The target is a macro domain-containing protein from Enterobacteriaceae.

Target sequence: MLIVTQGDITLFNVDAIVNAASTHLHRGGGVGGAIHRAAGPALLTACRTYIRQHGRIRTGDAVLTPAGHLPCRYVIHTVGPHWLFGLRARHQDKLLAKAYYQALMLARENVLQRIAFPCISTGHYFYPHERAARIAINTIIDFLAENGADMDVLCVCYNKRDFRIYQRLLAQAHKPGLVMSPPEIRRPMDM

Starting minibinder: MRYRLRVSSRDDPGVVYEAEADSAEELARKIDHARRVFRETGLADPSSLRIEVSTDDGRWRLRLA

Predicted structure:
Amino acid sequence: MLIVTQGDITLFNVDAIVNAASTHLHRGGGVGGAIHRAAGPALLTACRTYIRQHGRIRTGDAVLTPAGHLPCRYVIHTVGPHWLFGLRARHQDKLLAKAYYQALMLARENVLQRIAFPCISTGHYFYPHERAARIAINTIIDFLAENGADMDVLCVCYNKRDFRIYQRLLAQAHKPGLVMSPPEIRRPMDM
Amino acid sequence: MRYRLRVSSRDDPGVVYEAEADSAEELARKIDHARRVFRETGLADPSSLRIEVSTDDGRWRLRLA
């Protein structure tokens, strides 16, 4: 099931929320800052422990940590690409799709039923909002169709602009005779 | 028969779910599942949901159940 909502991702009762993370799992600002504030210090401690043991996270990868005081079991940290203002746009699209896909796979591997995503890469990473939303919706829809998962996925938009884009794209995905193509993904190792 | 489903909140128009169903039984199951998810996640009270259904004629109609 795919739901689109506007709201604060830290308030929903789900199994995991996805953090739009950096490669070093720094606390950061925006959505990441809000998640860390709601979770309390245990989340930053878990992130630092992970980095000490495993090193940095690559763009397009995902990792799972405890959620501290959040009303969920886990935080899934995924690293989206920076927008390079058209440079390597197809490569960046593949990395963004991979970030969503790896977070979903990690949720499935941990038998999580309800997952909430923020808008990845559209903040300080400057991804064009409609382009990113199309990748997000297509990746989630294709994942749910391919894996037959009993997963419920929330796309949580912080602002009304992103919510309206997601709402329109969701309606287009269910229209007869319209096919929303996923980003072309040749091989994960090409990224 | 192919059904299209749209579920939103009357009290919070910032919540949208859309789906398809190939039978009345699948449609009813998806509506019941949506009500549970909206309640359990804190998205909306099930009594405040706006449930709309479309068939092959493309017209959206409110469903009270």

All structures and binding effects described here are computed predictions, not measurements.

What is the expected binding outcome of mutating the binder's glutamate 40 to tyrosine? Glu40, in the first helix, forms a salt bridge with target Arg114 and a backbone hydrogen bond to target Asn13.

Predicted binding is greatly diminished, and the variant cannot be placed on the target with confidence. A neutral ring probably cannot replace the charge pairing with arginine. The starting design remains the parent sequence, the one on which the next variant is built.

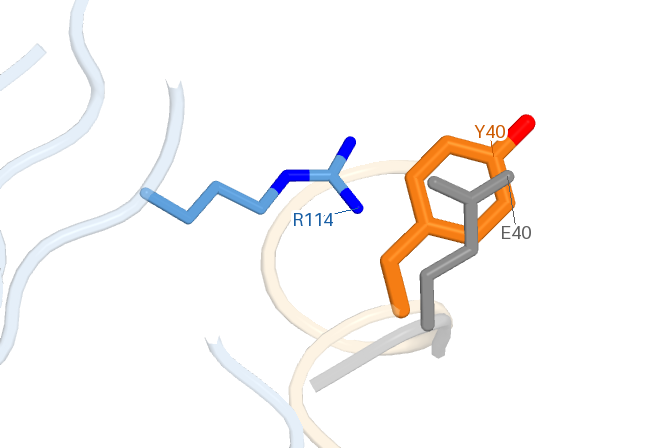
Glutamate 40 to tyrosine near target Arg114, overlaid on the parent's pose, with the old side chain gray, the new one orange and the target blue. The close-ups each come from a single predicted structure, whose polar contacts are dashed; some don't hold up in repeat predictions, and the text doesn't count them.

Is there any binding penalty from combining arginine 4 to tryptophan, valine 16 to leucine and glutamate 40 to arginine? Arg4 rests on target Pro176, Val16 pairs backbones with target Val4 and touches Phe163 and Gln167, and Glu40 holds the salt bridge.

Yes, a large predicted penalty, with no reliable pose. Placing a positive charge opposite target Arg114 is a plausible cause, but the mutations cannot be judged separately. None is kept.

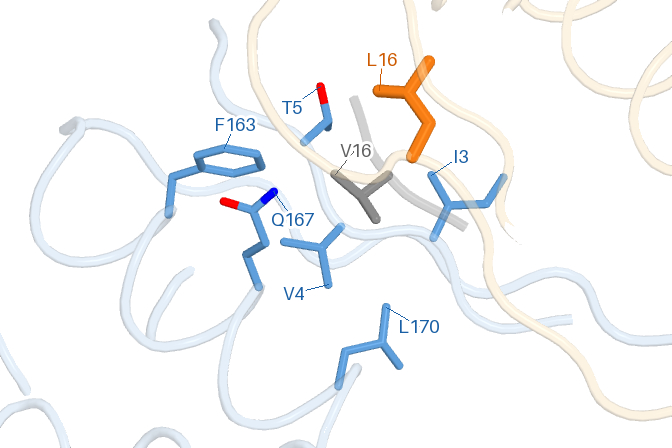
Valine 16 to leucine, overlaid on the parent's pose, near target Ile3, Val4, Thr5, Phe163, Gln167 and Leu170.

How does arginine 59 to proline change affinity? Arg59 sits in a loop without lasting target contact.

It probably leaves affinity about unchanged. Proline also stays off the target. Elsewhere, binder Gly14 loses its hydrogen bonds to target Thr5 and Gln6, and Val16 leaves target Gln167, at no evident cost. The parent stays.

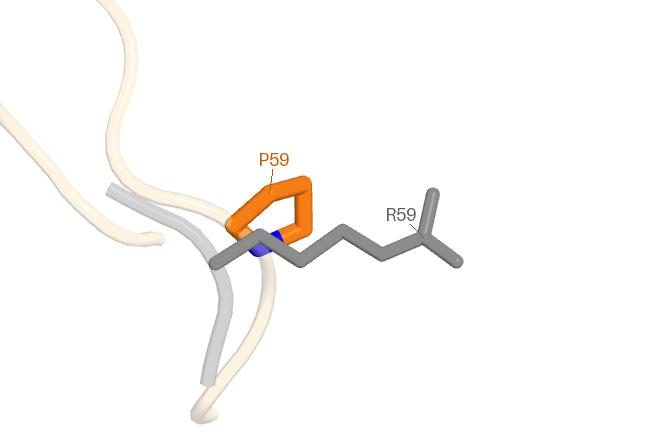
Arginine 59 to proline, with no target residue close enough to draw.

Does histidine 33 to phenylalanine make a worse binder than the parent sequence? This first-helix histidine lies against target Met1 and hydrogen-bonds to Asp152.

Yes, it is predicted to be far worse, and its placement is uncertain. Phenylalanine keeps a ring but has no nitrogen to bond with the aspartate, which may leave that charge facing a nonpolar surface. Histidine stays.

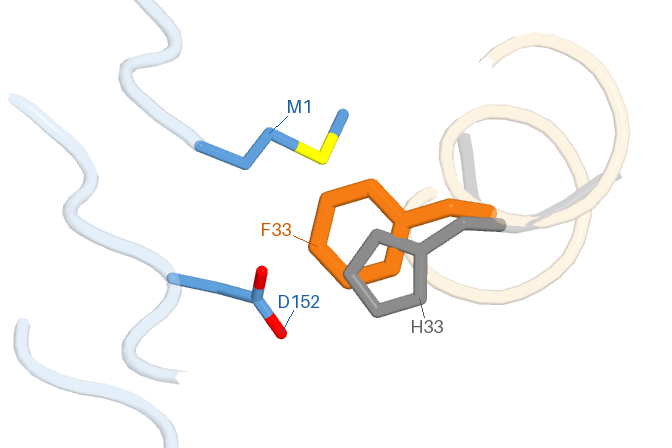
Histidine 33 to phenylalanine, overlaid on the parent's pose, near target Met1 and Asp152.

With alanine 19 mutated to threonine, would the binder be stronger or weaker? Ala19, on the second strand, only grazes target His174.

Weaker, the prediction says, and no dependable pose emerges. The branched side chain might crowd its neighbors, but so faint a contact does not explain the loss. Alanine is retained.

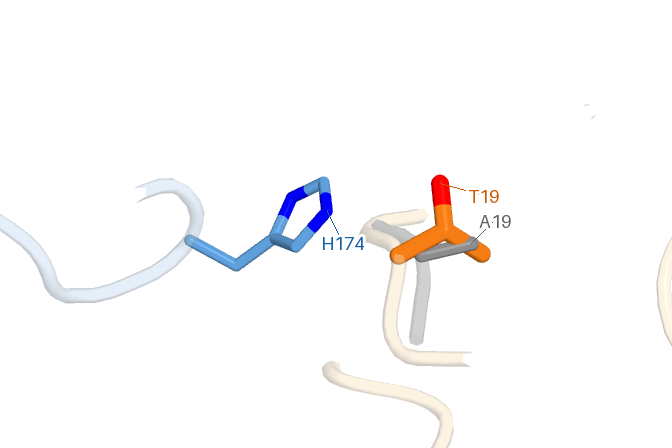
Alanine 19 to threonine, overlaid on the parent's pose, near target His174.

What is the expected outcome of tyrosine 17 to glutamate? Tyr17, also on the second strand, lies against target Met1 and Ile3.

Binding is probably diminished, and the model does not settle on a pose. A carboxylate is costly to strip of water and likely suits these nonpolar neighbors poorly. The mutation is dropped.

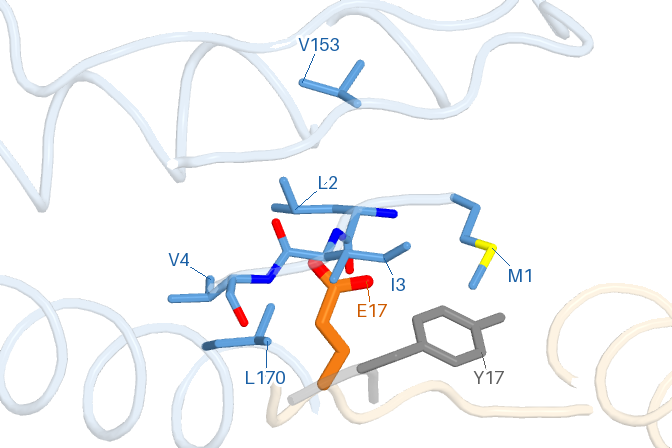
Tyrosine 17 to glutamate, overlaid on the parent's pose, near target Met1, Leu2, Ile3, Val4, Val153 and Leu170.

Is there a penalty for making valine 15 to alanine, valine 37 to alanine and phenylalanine 38 to leucine together? Loop residue Val15 brushes target Ile3, Val4, Thr5 and Phe163. In the first helix, Val37 meets target Met1 and Asp152, and Phe38 covers target Ile3.

Yes, the predicted penalty is large, and the binding arrangement is unresolved. Shrinking the helix side chains could loosen the packing over the target's first strand, though this variant isolates no single cause. The parent is unchanged.

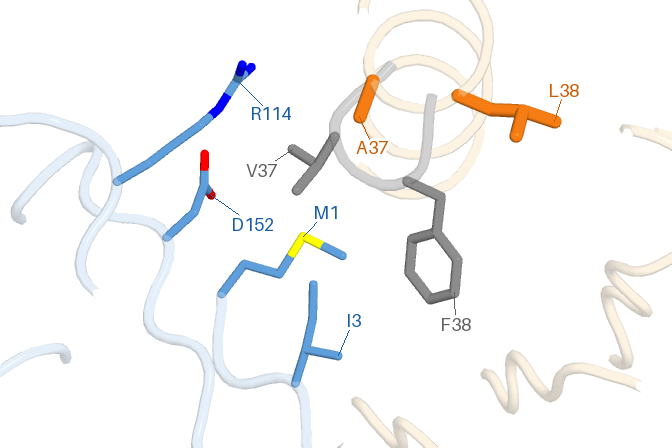
Valine 37 to alanine and phenylalanine 38 to leucine, overlaid on the parent's pose, near target Met1, Ile3, Arg114 and Asp152.

How does tyrosine 17 to aspartate change affinity? The ring being replaced is again the one against target Met1 and Ile3.

It probably lowers affinity, leaving no trustworthy pose. Acids of both lengths fare worse than tyrosine, consistent with negative charge being unwelcome here. Tyrosine remains.

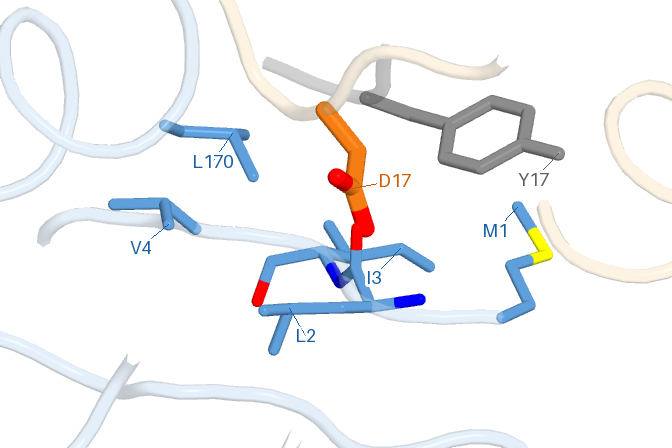
Tyrosine 17 to aspartate, overlaid on the parent's pose, near target Met1, Leu2, Ile3, Val4 and Leu170.

Is the glutamate 18 to tyrosine variant worse at binding than the parent sequence? From the second strand, Glu18 reaches Leu170, Ala171 and His174 on a target helix, with a backbone hydrogen bond to His174.

No, it is predicted to be far better. Tyr18 lies against the same residues, although the hydrogen bond is gone. A broad aromatic ring likely covers this largely nonpolar patch better than a charged side chain does. This variant becomes the parent.

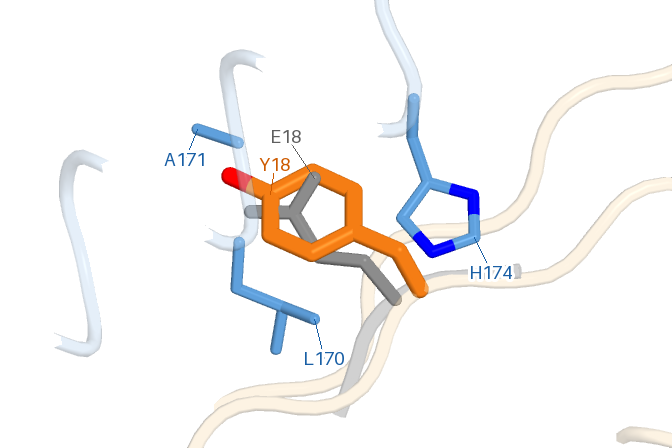
Glutamate 18 to tyrosine beside target Leu170, Ala171 and His174.

Would valine 15 to alanine alone give a stronger or weaker binder? In this parent, Val15 makes only glancing contact with target Val4, Thr5 and Phe163.

A stronger one, by prediction. Ala15 settles against target Thr5, while binder Glu20 gains a hydrogen bond to target His174 and binder Thr41 meets target Leu154. The smaller side chain may let the binder seat more closely. This hints that the helix mutations caused the earlier combined loss, though the parent differed then. Ala15 is carried forward.

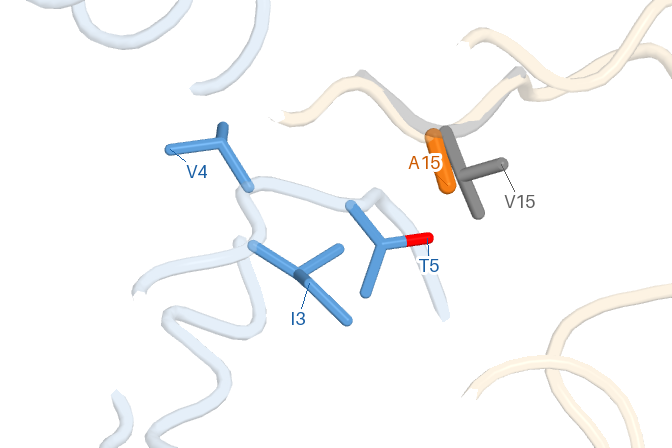
Valine 15 to alanine beside target Ile3, Val4 and Thr5.

What binding outcome is expected from tryptophan 60 to phenylalanine? Trp60 is a loop residue with no persistent target contact.

Binding is probably unchanged. Phenylalanine makes no lasting contact either, so ring size here seems to matter little. The parent keeps tryptophan.

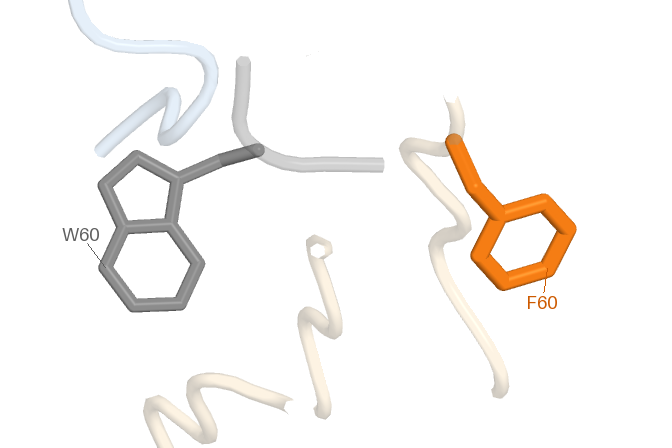
Tryptophan 60 to phenylalanine, with the parent overlaid on the variant's pose and no target residue close enough to draw.

Does leucine 49 to isoleucine carry any binding penalty? Leu49, on the third strand, does not regularly touch the target.

None is predicted, and no bonus either. Isoleucine is similarly hydrophobic and also stays clear of the target. Binder Thr41 loses its contact with target Leu154, apparently without consequence. Leucine stays.

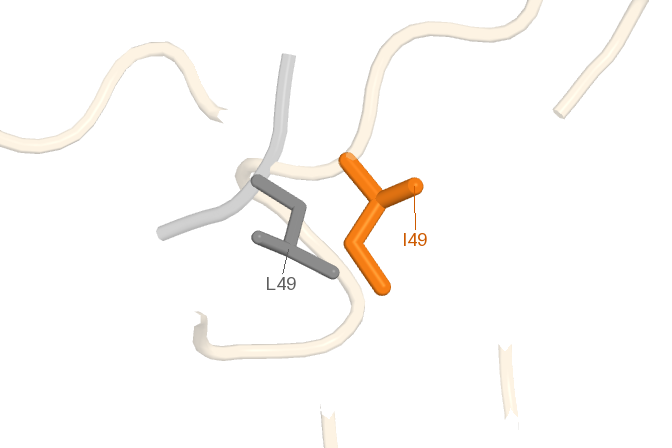
Leucine 49 to isoleucine, with no target residue close enough to draw.

How do aspartate 12 to proline, proline 13 to glycine and aspartate 22 to tyrosine together change affinity? All are in loops: Asp12 skims target Lys160, Pro13 rests on target Gln6, and Asp22 has no stable target contact.

They probably raise it. Gly13 makes backbone hydrogen bonds to target Thr5 and Gln6, while Pro12 and Tyr22 stay off the target. Binder Gly14 gives up its bond to Thr5, Ala15 its packing on Thr5, and Glu20 its bond to target His174. Glycine is flexible and has the backbone NH that proline lacks, which may help the loop follow the target strand, but no mutation can be credited alone. All three enter the parent.

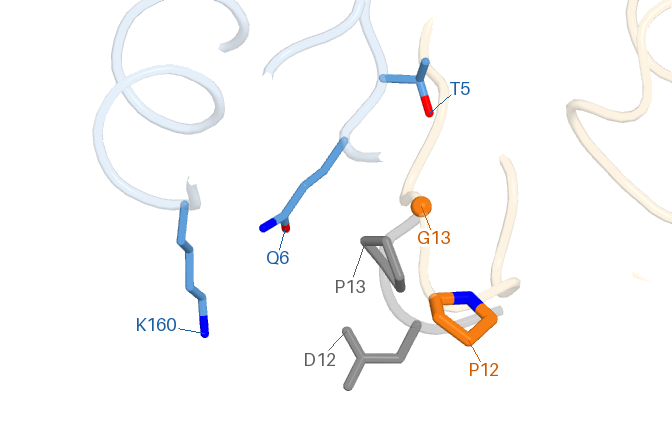
Proline 13 to glycine and aspartate 12 to proline near target Thr5, Gln6 and Lys160.

Is a variant with aspartate 11 to glutamate, tyrosine 17 to serine and aspartate 57 to glycine worse than the parent sequence? The two loop aspartates have no sustained target contact, and Tyr17 now leans on target Met1.

No, it is predicted to be about equivalent. Ser17 hydrogen-bonds to the backbone of target Leu2 and touches Ile3, and binder Ala34 reaches target Met1. These contacts may offset the lost ring, while Glu11 and Gly57 remain off the target. The mutations are not adopted.

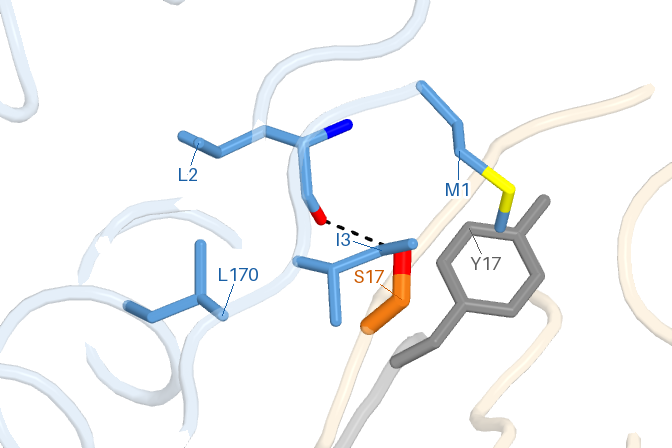
Tyrosine 17 to serine near target Met1, Leu2, Ile3 and Leu170.

If tyrosine 17 to serine is made by itself, removing the ring that rests on target Met1, is the binder stronger or weaker?

Neither, as predicted binding is comparable. Serine again bonds to target Leu2's backbone and touches Ile3, and binder Ala34 again meets target Met1. The ring appears dispensable here, suggesting that charge hurt the acidic variants, although they had an earlier parent. Tyr17 is kept.

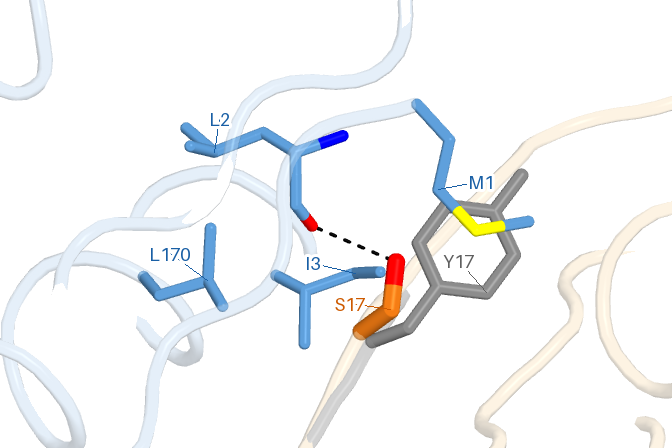
Tyrosine 17 to serine as a single mutation, near target Met1, Leu2, Ile3 and Leu170.

The best design carries aspartate 12 to proline, proline 13 to glycine, valine 15 to alanine, glutamate 18 to tyrosine and aspartate 22 to tyrosine. It is predicted to bind far better than the starting design, with a confidently modelled interface.

Final sequence: MRYRLRVSSRDPGGAVYYAEAYSAEELARKIDHARRVFRETGLADPSSLRIEVSTDDGRWRLRLA

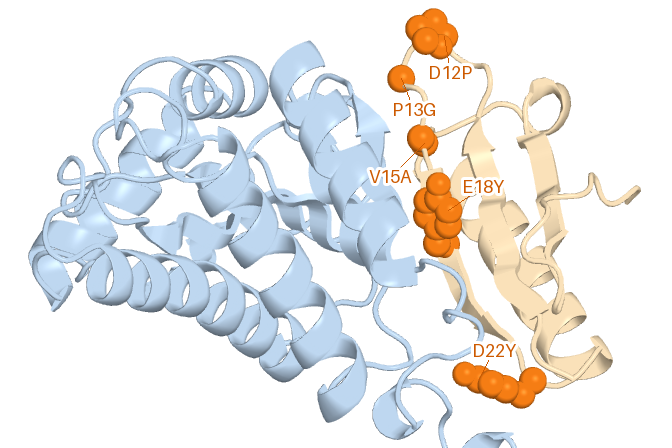
The final complex, with the target pale blue, the binder pale orange and side chains that differ from the start as orange spheres.

What does this target want from a binder? The predictions favor backbone pairing along its first strand, with binder Val16 opposite target Val4 and Gly13 bonding to target Thr5 and Gln6, and a small side chain at binder position 15. The largest predicted gain comes from an aromatic ring at position 18, over target Leu170, Ala171 and His174. Position 17 accepts neutral tyrosine or serine.

From the binder's first helix, the predictions favor a hydrogen-bonding side chain at 33 for target Asp152 and an acid at 40 for target Arg114. Nonpolar Val37, Phe38 and nearby Leu43 cover the patch around target Met1, Ile3, Phe12 and Leu154. Binder Thr41 pairs backbones with target Asn13, and binder Arg4 rests on target Pro176.

The predictions argue against acids at 17, threonine at 19, phenylalanine at 33, losing the acid at 40 and, less certainly, shrinking 37 and 38 together. The mutations tried away from the interface at 49, 59 and 60 offer no predicted gain.